Substitutions in a nanobody designed against BolA

The target was the BolA protein from Eurotiomycetidae, possibly a single domain of it.

Target sequence: MADAASASGVTAEELKEKLAAQLEAQYVDIEDMSGGCGQAFQAIIVSPQFEKKNMLARHRLVNSVLKSEIAAIHAWTPRCYTPEQWEKMKEEQS

Starting nanobody, numbered sequentially along the chain: EVQLVESGGGLVQAGGSLRLSCVASGITLGGHGIAWYRQPPGNERDWVATIAGGSAIYADSVKGRFTVSRDNAKNTLYLQMNSLEPEDTATYYCWDFKHDIWGQGTLVTVSS

This is the structural model for those sequences.
Amino acid sequence: MADAASASGVTAEELKEKLAAQLEAQYVDIEDMSGGCGQAFQAIIVSPQFEKKNMLARHRLVNSVLKSEIAAIHAWTPRCYTPEQWEKMKEEQS
Amino acid sequence: EVQLVESGGGLVQAGGSLRLSCVASGITLGGHGIAWYRQPPGNERDWVATIAGGSAIYADSVKGRFTVSRDNAKNTLYLQMNSLEPEDTATYYCWDFKHDIWGQGTLVTVSS
């Protein structure tokens, strides 16, 4: 189903939209690790709002933005990069 | 109730190795995002590694020296630390992304 009610009520598109809006994320990639059931997500989040924040502060910022969504799903694993870190990572991979 | 208990810390000489354990209860580690952090004396907690899905990501300072693995039957996450340096001295914690819950920590001291 194109906008199916997942078991959790959470979709990758919903998470992406909220992160883009509230963190001013320049890039968001969300993967549903539960085969489309909306129970487990991994994320790449690139945002200038992570600048000058250590990794714990970045993780907690993301969790605060997505508090209700994370409460409704089984598993959540974000990877948080600044735009500079993301560009460096892409250059090292190419 | 979700609980994380770290163990395996101790005193080790530089260049040595140590394996830490994080035993979970109230969650099944195989489906959850868990990270290792460490807190050097007098400093803030620094991210060390995350295990997500079938892979792990490491902080640049520990890449090639530290390895995360898990044993789902024992609901335990491991941190294998090789080529230890005095700068690795810290209390090591595991942290659950979803619940924002820490263990009590286990102290690792690396002597020169």

All structures and changes in binding were predicted by computation, and none was checked by measurement.

Trial 1. F97L, in CDR3, was predicted to be deleterious. Phe97 had rested against the target's His59 and Pro78, with a backbone hydrogen bond to Asn63. The leucine variant could not be placed reliably on the target. The flat ring may have bridged helix and strand in a way that a smaller, branched side chain could not.

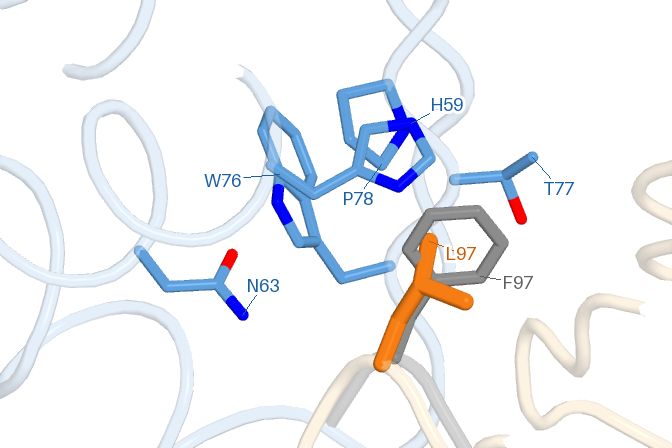
F97L near target His59, Asn63 and Pro78, with the old side chain gray, the new one orange and target residues blue. Here and below, any dashes link polar atoms that lie close in one sampled model; some don't hold up in repeat predictions, and the text doesn't count them.

Trial 2. With G31Y, in CDR1, predicted affinity increased. Gly31 had only grazed the target's Ala75, whereas tyrosine lay against both Ala40 and Ala75, plausibly covering exposed nonpolar strand surface. Elsewhere, binder His32 gained a hydrogen bond to the target's His74 backbone, binder Ala52 a backbone hydrogen bond to Gln42, and binder Phe97 a contact with Thr77. This variant became the working design.

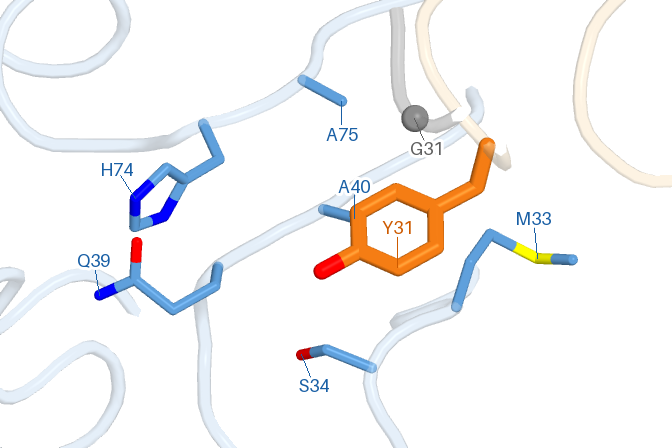
G31Y with target Ala40, His74 and Ala75.

Trial 3. G33E, also in CDR1, scored far below the working design. Gly33 had made slight contact with the target's Trp76 and Thr77, and with glutamate no dependable binding arrangement emerged. A long, charged side chain probably had too little room against this strand.

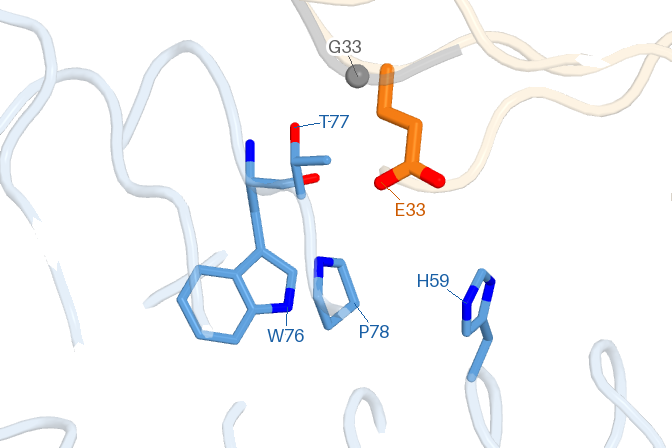
G33E with target Trp76, Thr77 and Pro78.

Trial 4. G53T, in CDR2, was predicted to be neutral. Threonine turned a marginal contact with the target's Gln42 into a backbone hydrogen bond and also met Met33. However, binder Ala52 lost its own backbone bond to Gln42, so gain and loss may have offset each other. Gly53 was kept.

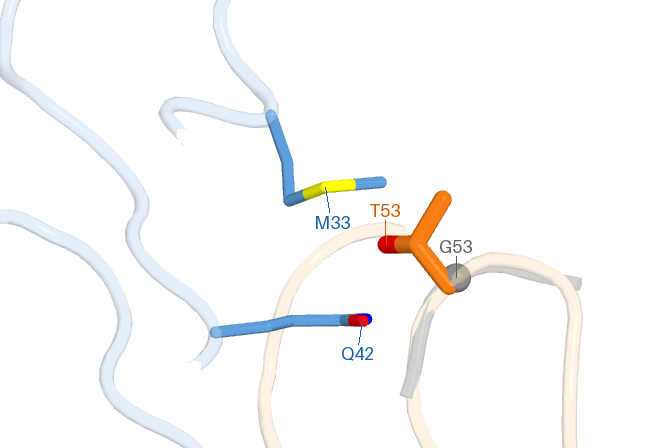
G53T with target Met33 and Gln42.

Trial 5. Y31H left predicted affinity about the same. The smaller CDR1 ring only brushed the target's Ala40 and Ala75, which tyrosine had covered. Close packing against these alanines was therefore probably not the whole explanation for the gain in trial 2. Tyr31 stayed.

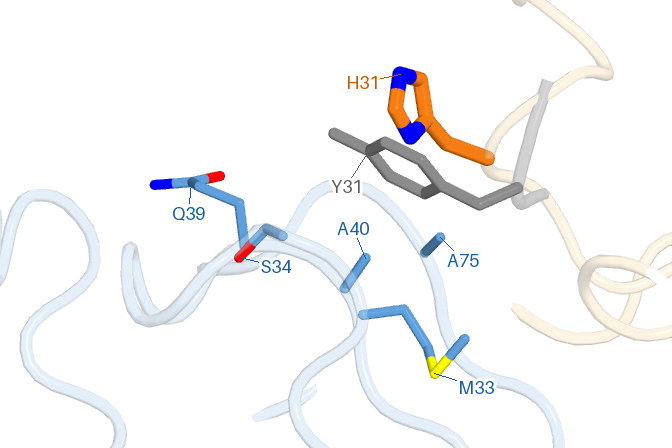
Y31H with target Ala40 and Ala75.

Trial 6. D100L, in CDR3, gave a better predicted binder. Asp100 had formed a salt bridge with the target's Arg60, while leucine settled against Leu56 and His59 in the same helix. The nanobody also shifted: its Tyr37, Trp47 and Thr50 gained contacts with target Met55, Arg79 and Thr77, respectively. Binder Tyr31 left Ala40 and Ala75, and His32 lost its bond to the His74 backbone. Nonpolar packing and the new orientation together seemed to outweigh the ion pair. The working design now carried G31Y and D100L.

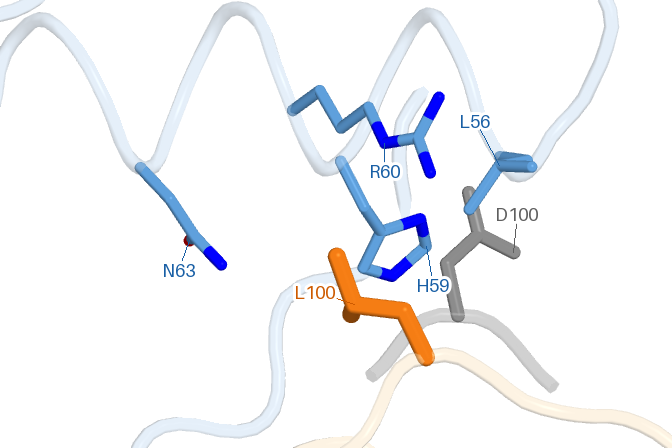
D100L with target Leu56, His59 and Arg60, the old binder superimposed on the new pose.

Trial 7. L100Y lowered predicted affinity sharply. Leu100 had fitted against the target's Leu56 and His59, but the tyrosine variant had no well-defined position on the target. The longer, rigid ring may have been too bulky for this spot on the helix.

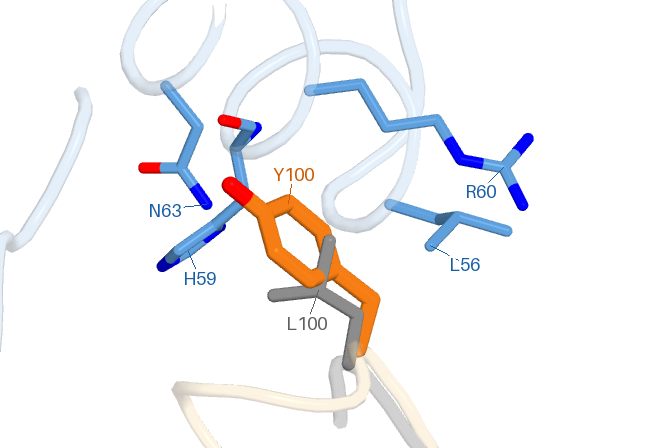
L100Y with target Leu56 and His59, the variant superimposed on the earlier design's pose.

Trial 8. I57V, in CDR2, was predicted to be strongly deleterious. Ile57 had contacted the target's Met33 and Gln42, whereas valine made only a glancing contact with Arg79. Binder Ser55 also lost its packing against Met33. Removing a single carbon apparently loosened the hold of CDR2 on that target loop.

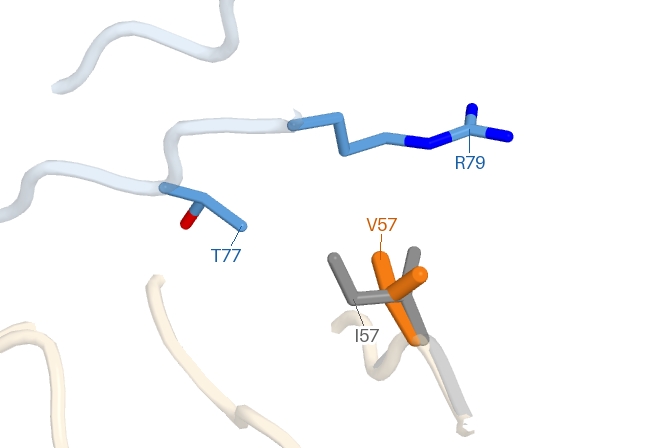
I57V with target Thr77 and Arg79, the old binder superimposed on the new pose.

Trial 9. W95L, in CDR3, scored below the working design. Trp95 had spanned Met55, Leu56 and His59 on the target helix. Leucine lost Met55 and scarcely reached the other two, suggesting that this position needed the breadth of the indole as well as its hydrophobicity.

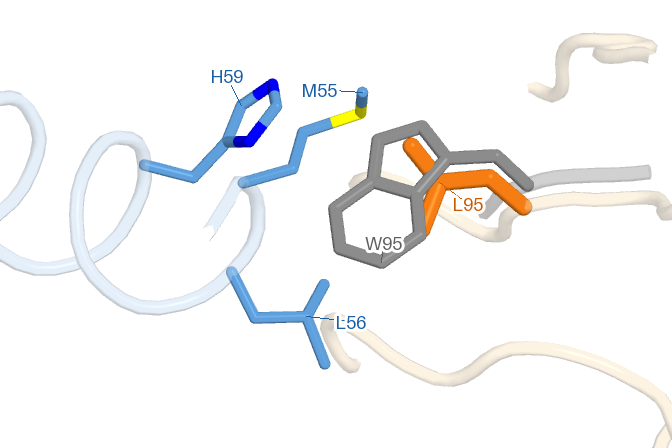
W95L with target Met55, Leu56 and His59.

Trial 10. L100F made a much poorer predicted binder. In place of the leucine contacts with target Leu56 and His59, there was no trustworthy model of the complex. Phenylalanine lacks the hydroxyl of tyrosine, so the size or shape of the ring was the likelier problem in both variants.

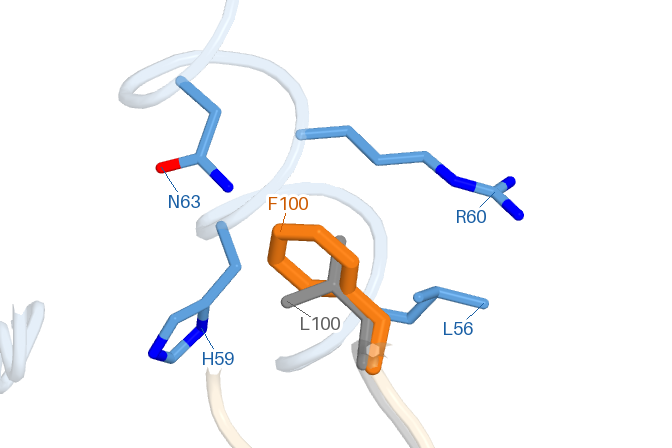
L100F with target Leu56 and His59, the variant superimposed on the earlier design's pose.

Trial 11. G53T, now made in the design carrying Leu100, caused a large decrease in predicted affinity. Glycine and threonine both lay at the fringe of the target's Met33 and Ala40, so the contacts did not explain the drop. The same substitution had been neutral in trial 4, which suggested that its effect depended on the orientation adopted since.

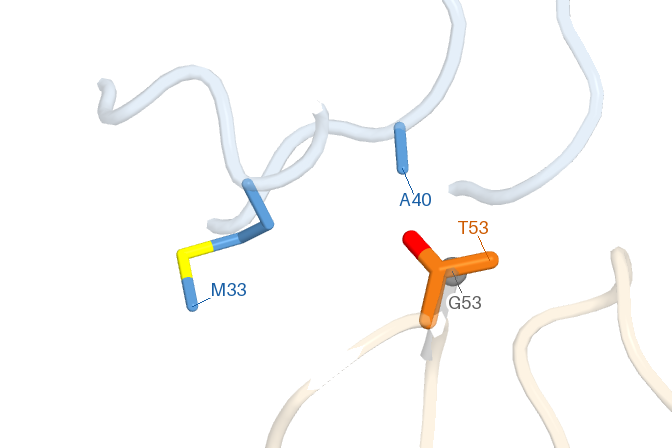
G53T with target Met33 and Ala40.

Trial 12. L100G scored far below the working design. Glycine removed the side chain that had met the target's Leu56 and His59, and the nanobody's placement became uncertain. Avoiding bulk was evidently not enough. The position seemed to need nonpolar contact, and added flexibility in CDR3 may also have hurt.

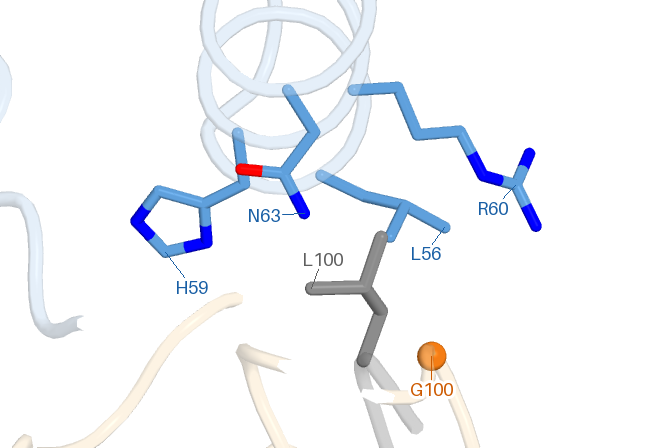
L100G with target Leu56 and His59.

Trial 13. For A52I, in CDR2, predicted affinity fell steeply. Isoleucine kept the contact that alanine had made with the target's Met33 and added Ala75 and Thr77. However, binder Ser55 and Ile57 both lost Met33, including the hydrogen bond from Ser55 to its backbone. The larger side chain probably propped CDR2 away from the target loop, costing more than it gained.

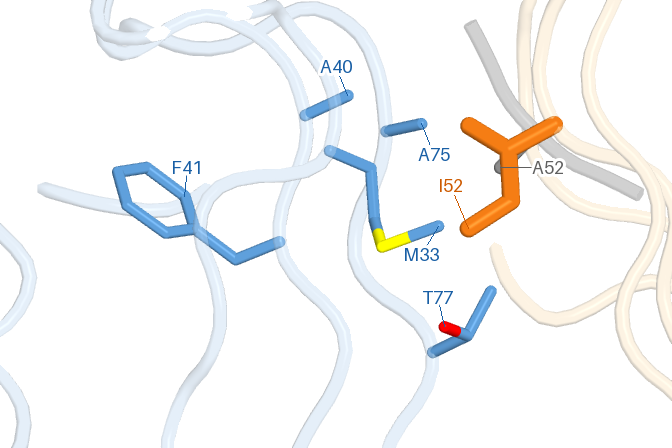
A52I with target Met33, Ala75 and Thr77.

Trial 14. S55V, in CDR2, was predicted to make little difference. Ser55 had both touched the target's Met33 and hydrogen-bonded to its backbone, and valine kept only the packing. Either the bond contributed little or the extra nonpolar surface compensated for it. Serine was retained.

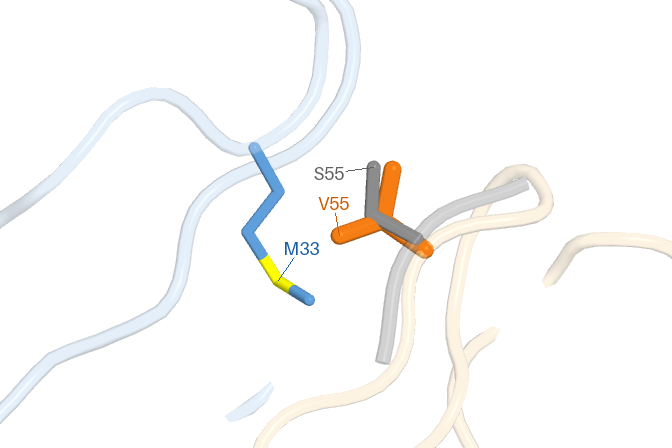
S55V with target Met33.

Trial 15. L100T was predicted to be highly deleterious. Threonine gave up the target's Leu56 and His59 for a faint contact with Asn63, and the nanobody moved. Binder His32 regained its contacts with His74, and Tyr37 moved from Met55 to Leu56. Binder Trp47 and Thr50 lost Arg79 and Thr77. Much of the shift in trial 6 was thus undone, suggesting that the short, polar side chain could not anchor that orientation.

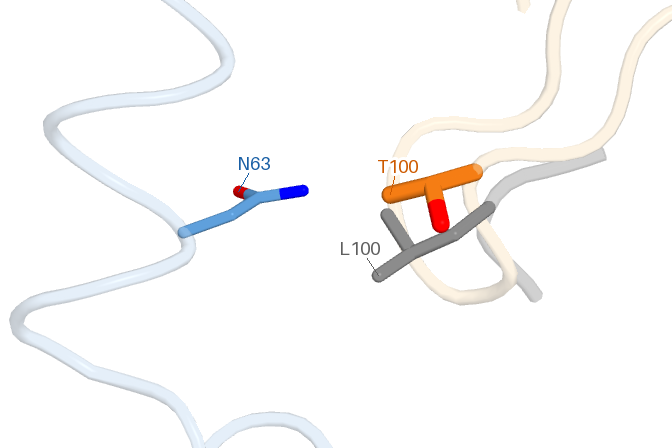
L100T with target Asn63, the old binder superimposed on the new pose.

Trial 16. F97W yielded a far poorer predicted binder. Phe97 had sat among the target's His59, Thr77 and Pro78, and no credible docked arrangement was found with tryptophan. Together with the leucine result in trial 1, this pointed to a space between helix and strand that suited a single aromatic ring.

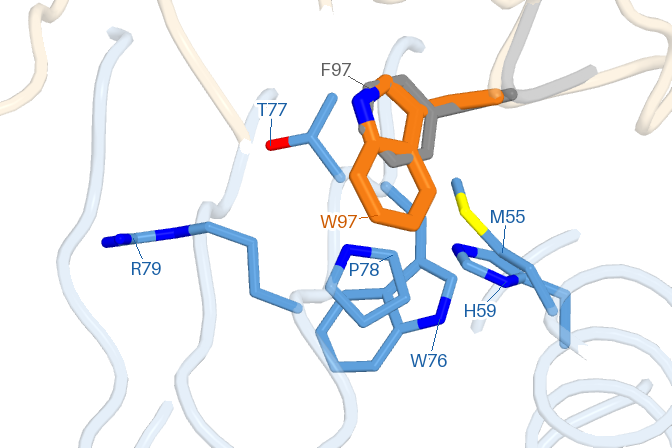
F97W with target His59, Thr77 and Pro78, the variant superimposed on the earlier design's pose.

Trial 17. G53S scored level with the working design. Like glycine, serine made only slight contact with the target's Met33 and Ala40. Its tolerance suggested that the extra methyl branch of threonine had been the difficulty in trial 11, although the contacts did not show why. Gly53 remained.

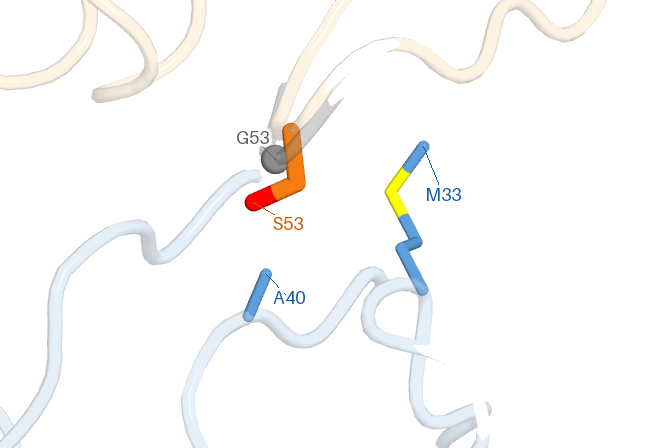
G53S with target Met33 and Ala40.

Trial 18. A52E reduced predicted affinity greatly. Ala52 had nestled against the target's Met33, and the glutamate variant could not be positioned with any certainty. Since isoleucine had also fared badly here, limited room was the simplest inference, with a charge beside methionine as a possible further cost.

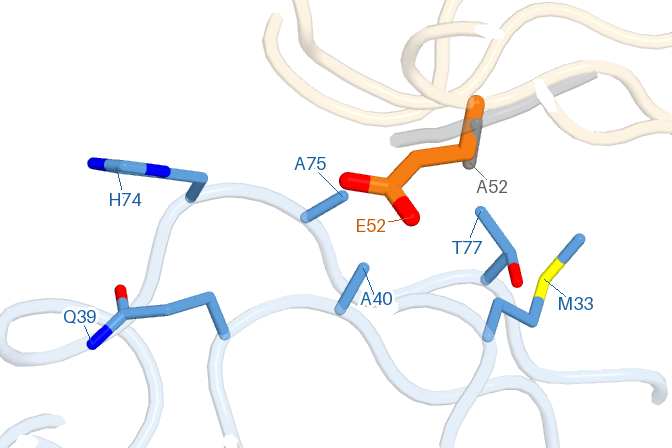
A52E with target Met33, Ala75 and Thr77, the variant superimposed on the earlier design's pose.

The best design overall was the one from trial 6, carrying G31Y and D100L. It was a far better predicted binder than the starting nanobody, although its interface was modelled with only moderate confidence.

Final sequence: EVQLVESGGGLVQAGGSLRLSCVASGITLGYHGIAWYRQPPGNERDWVATIAGGSAIYADSVKGRFTVSRDNAKNTLYLQMNSLEPEDTATYYCWDFKHLIWGQGTLVTVSS

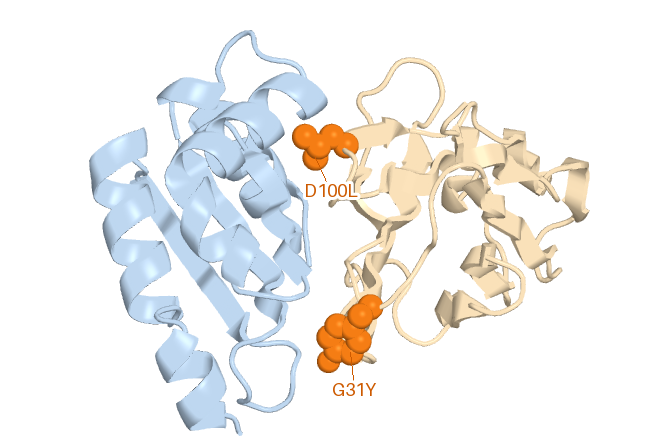
The final complex, with the target pale blue, the binder pale orange and side chains that differ from the start as orange spheres.

The predictions favored closely fitted, mostly nonpolar contacts with the target helix bearing Met55, Leu56 and His59. In the binder, this meant a broad tryptophan at 95, a phenylalanine at 97 reaching across to target Thr77 and Pro78, and a medium-sized aliphatic residue at 100, where leucine outscored the aspartate that had paired with Arg60. Binder Tyr37 and Trp102 also met Met55, while Trp47 and Thr50 met Arg79 and Thr77, though none of these four was varied.

Around the target's Met33, the predictions favored a compact CDR2, with alanine at 52, glycine or serine at 53, and the full reach of isoleucine at 57. Position 55 accepted serine or valine. In CDR1, tyrosine at 31 was preferred to glycine and matched by histidine, but both comparisons preceded the shift that left Tyr31 against target His74.

The predictions disfavored glutamate at 33 or 52, added bulk at 52, threonine at 53 in the final orientation, and smaller side chains at 57 or 95. They also went against leucine or tryptophan at 97, and against aromatic rings, glycine or threonine at 100.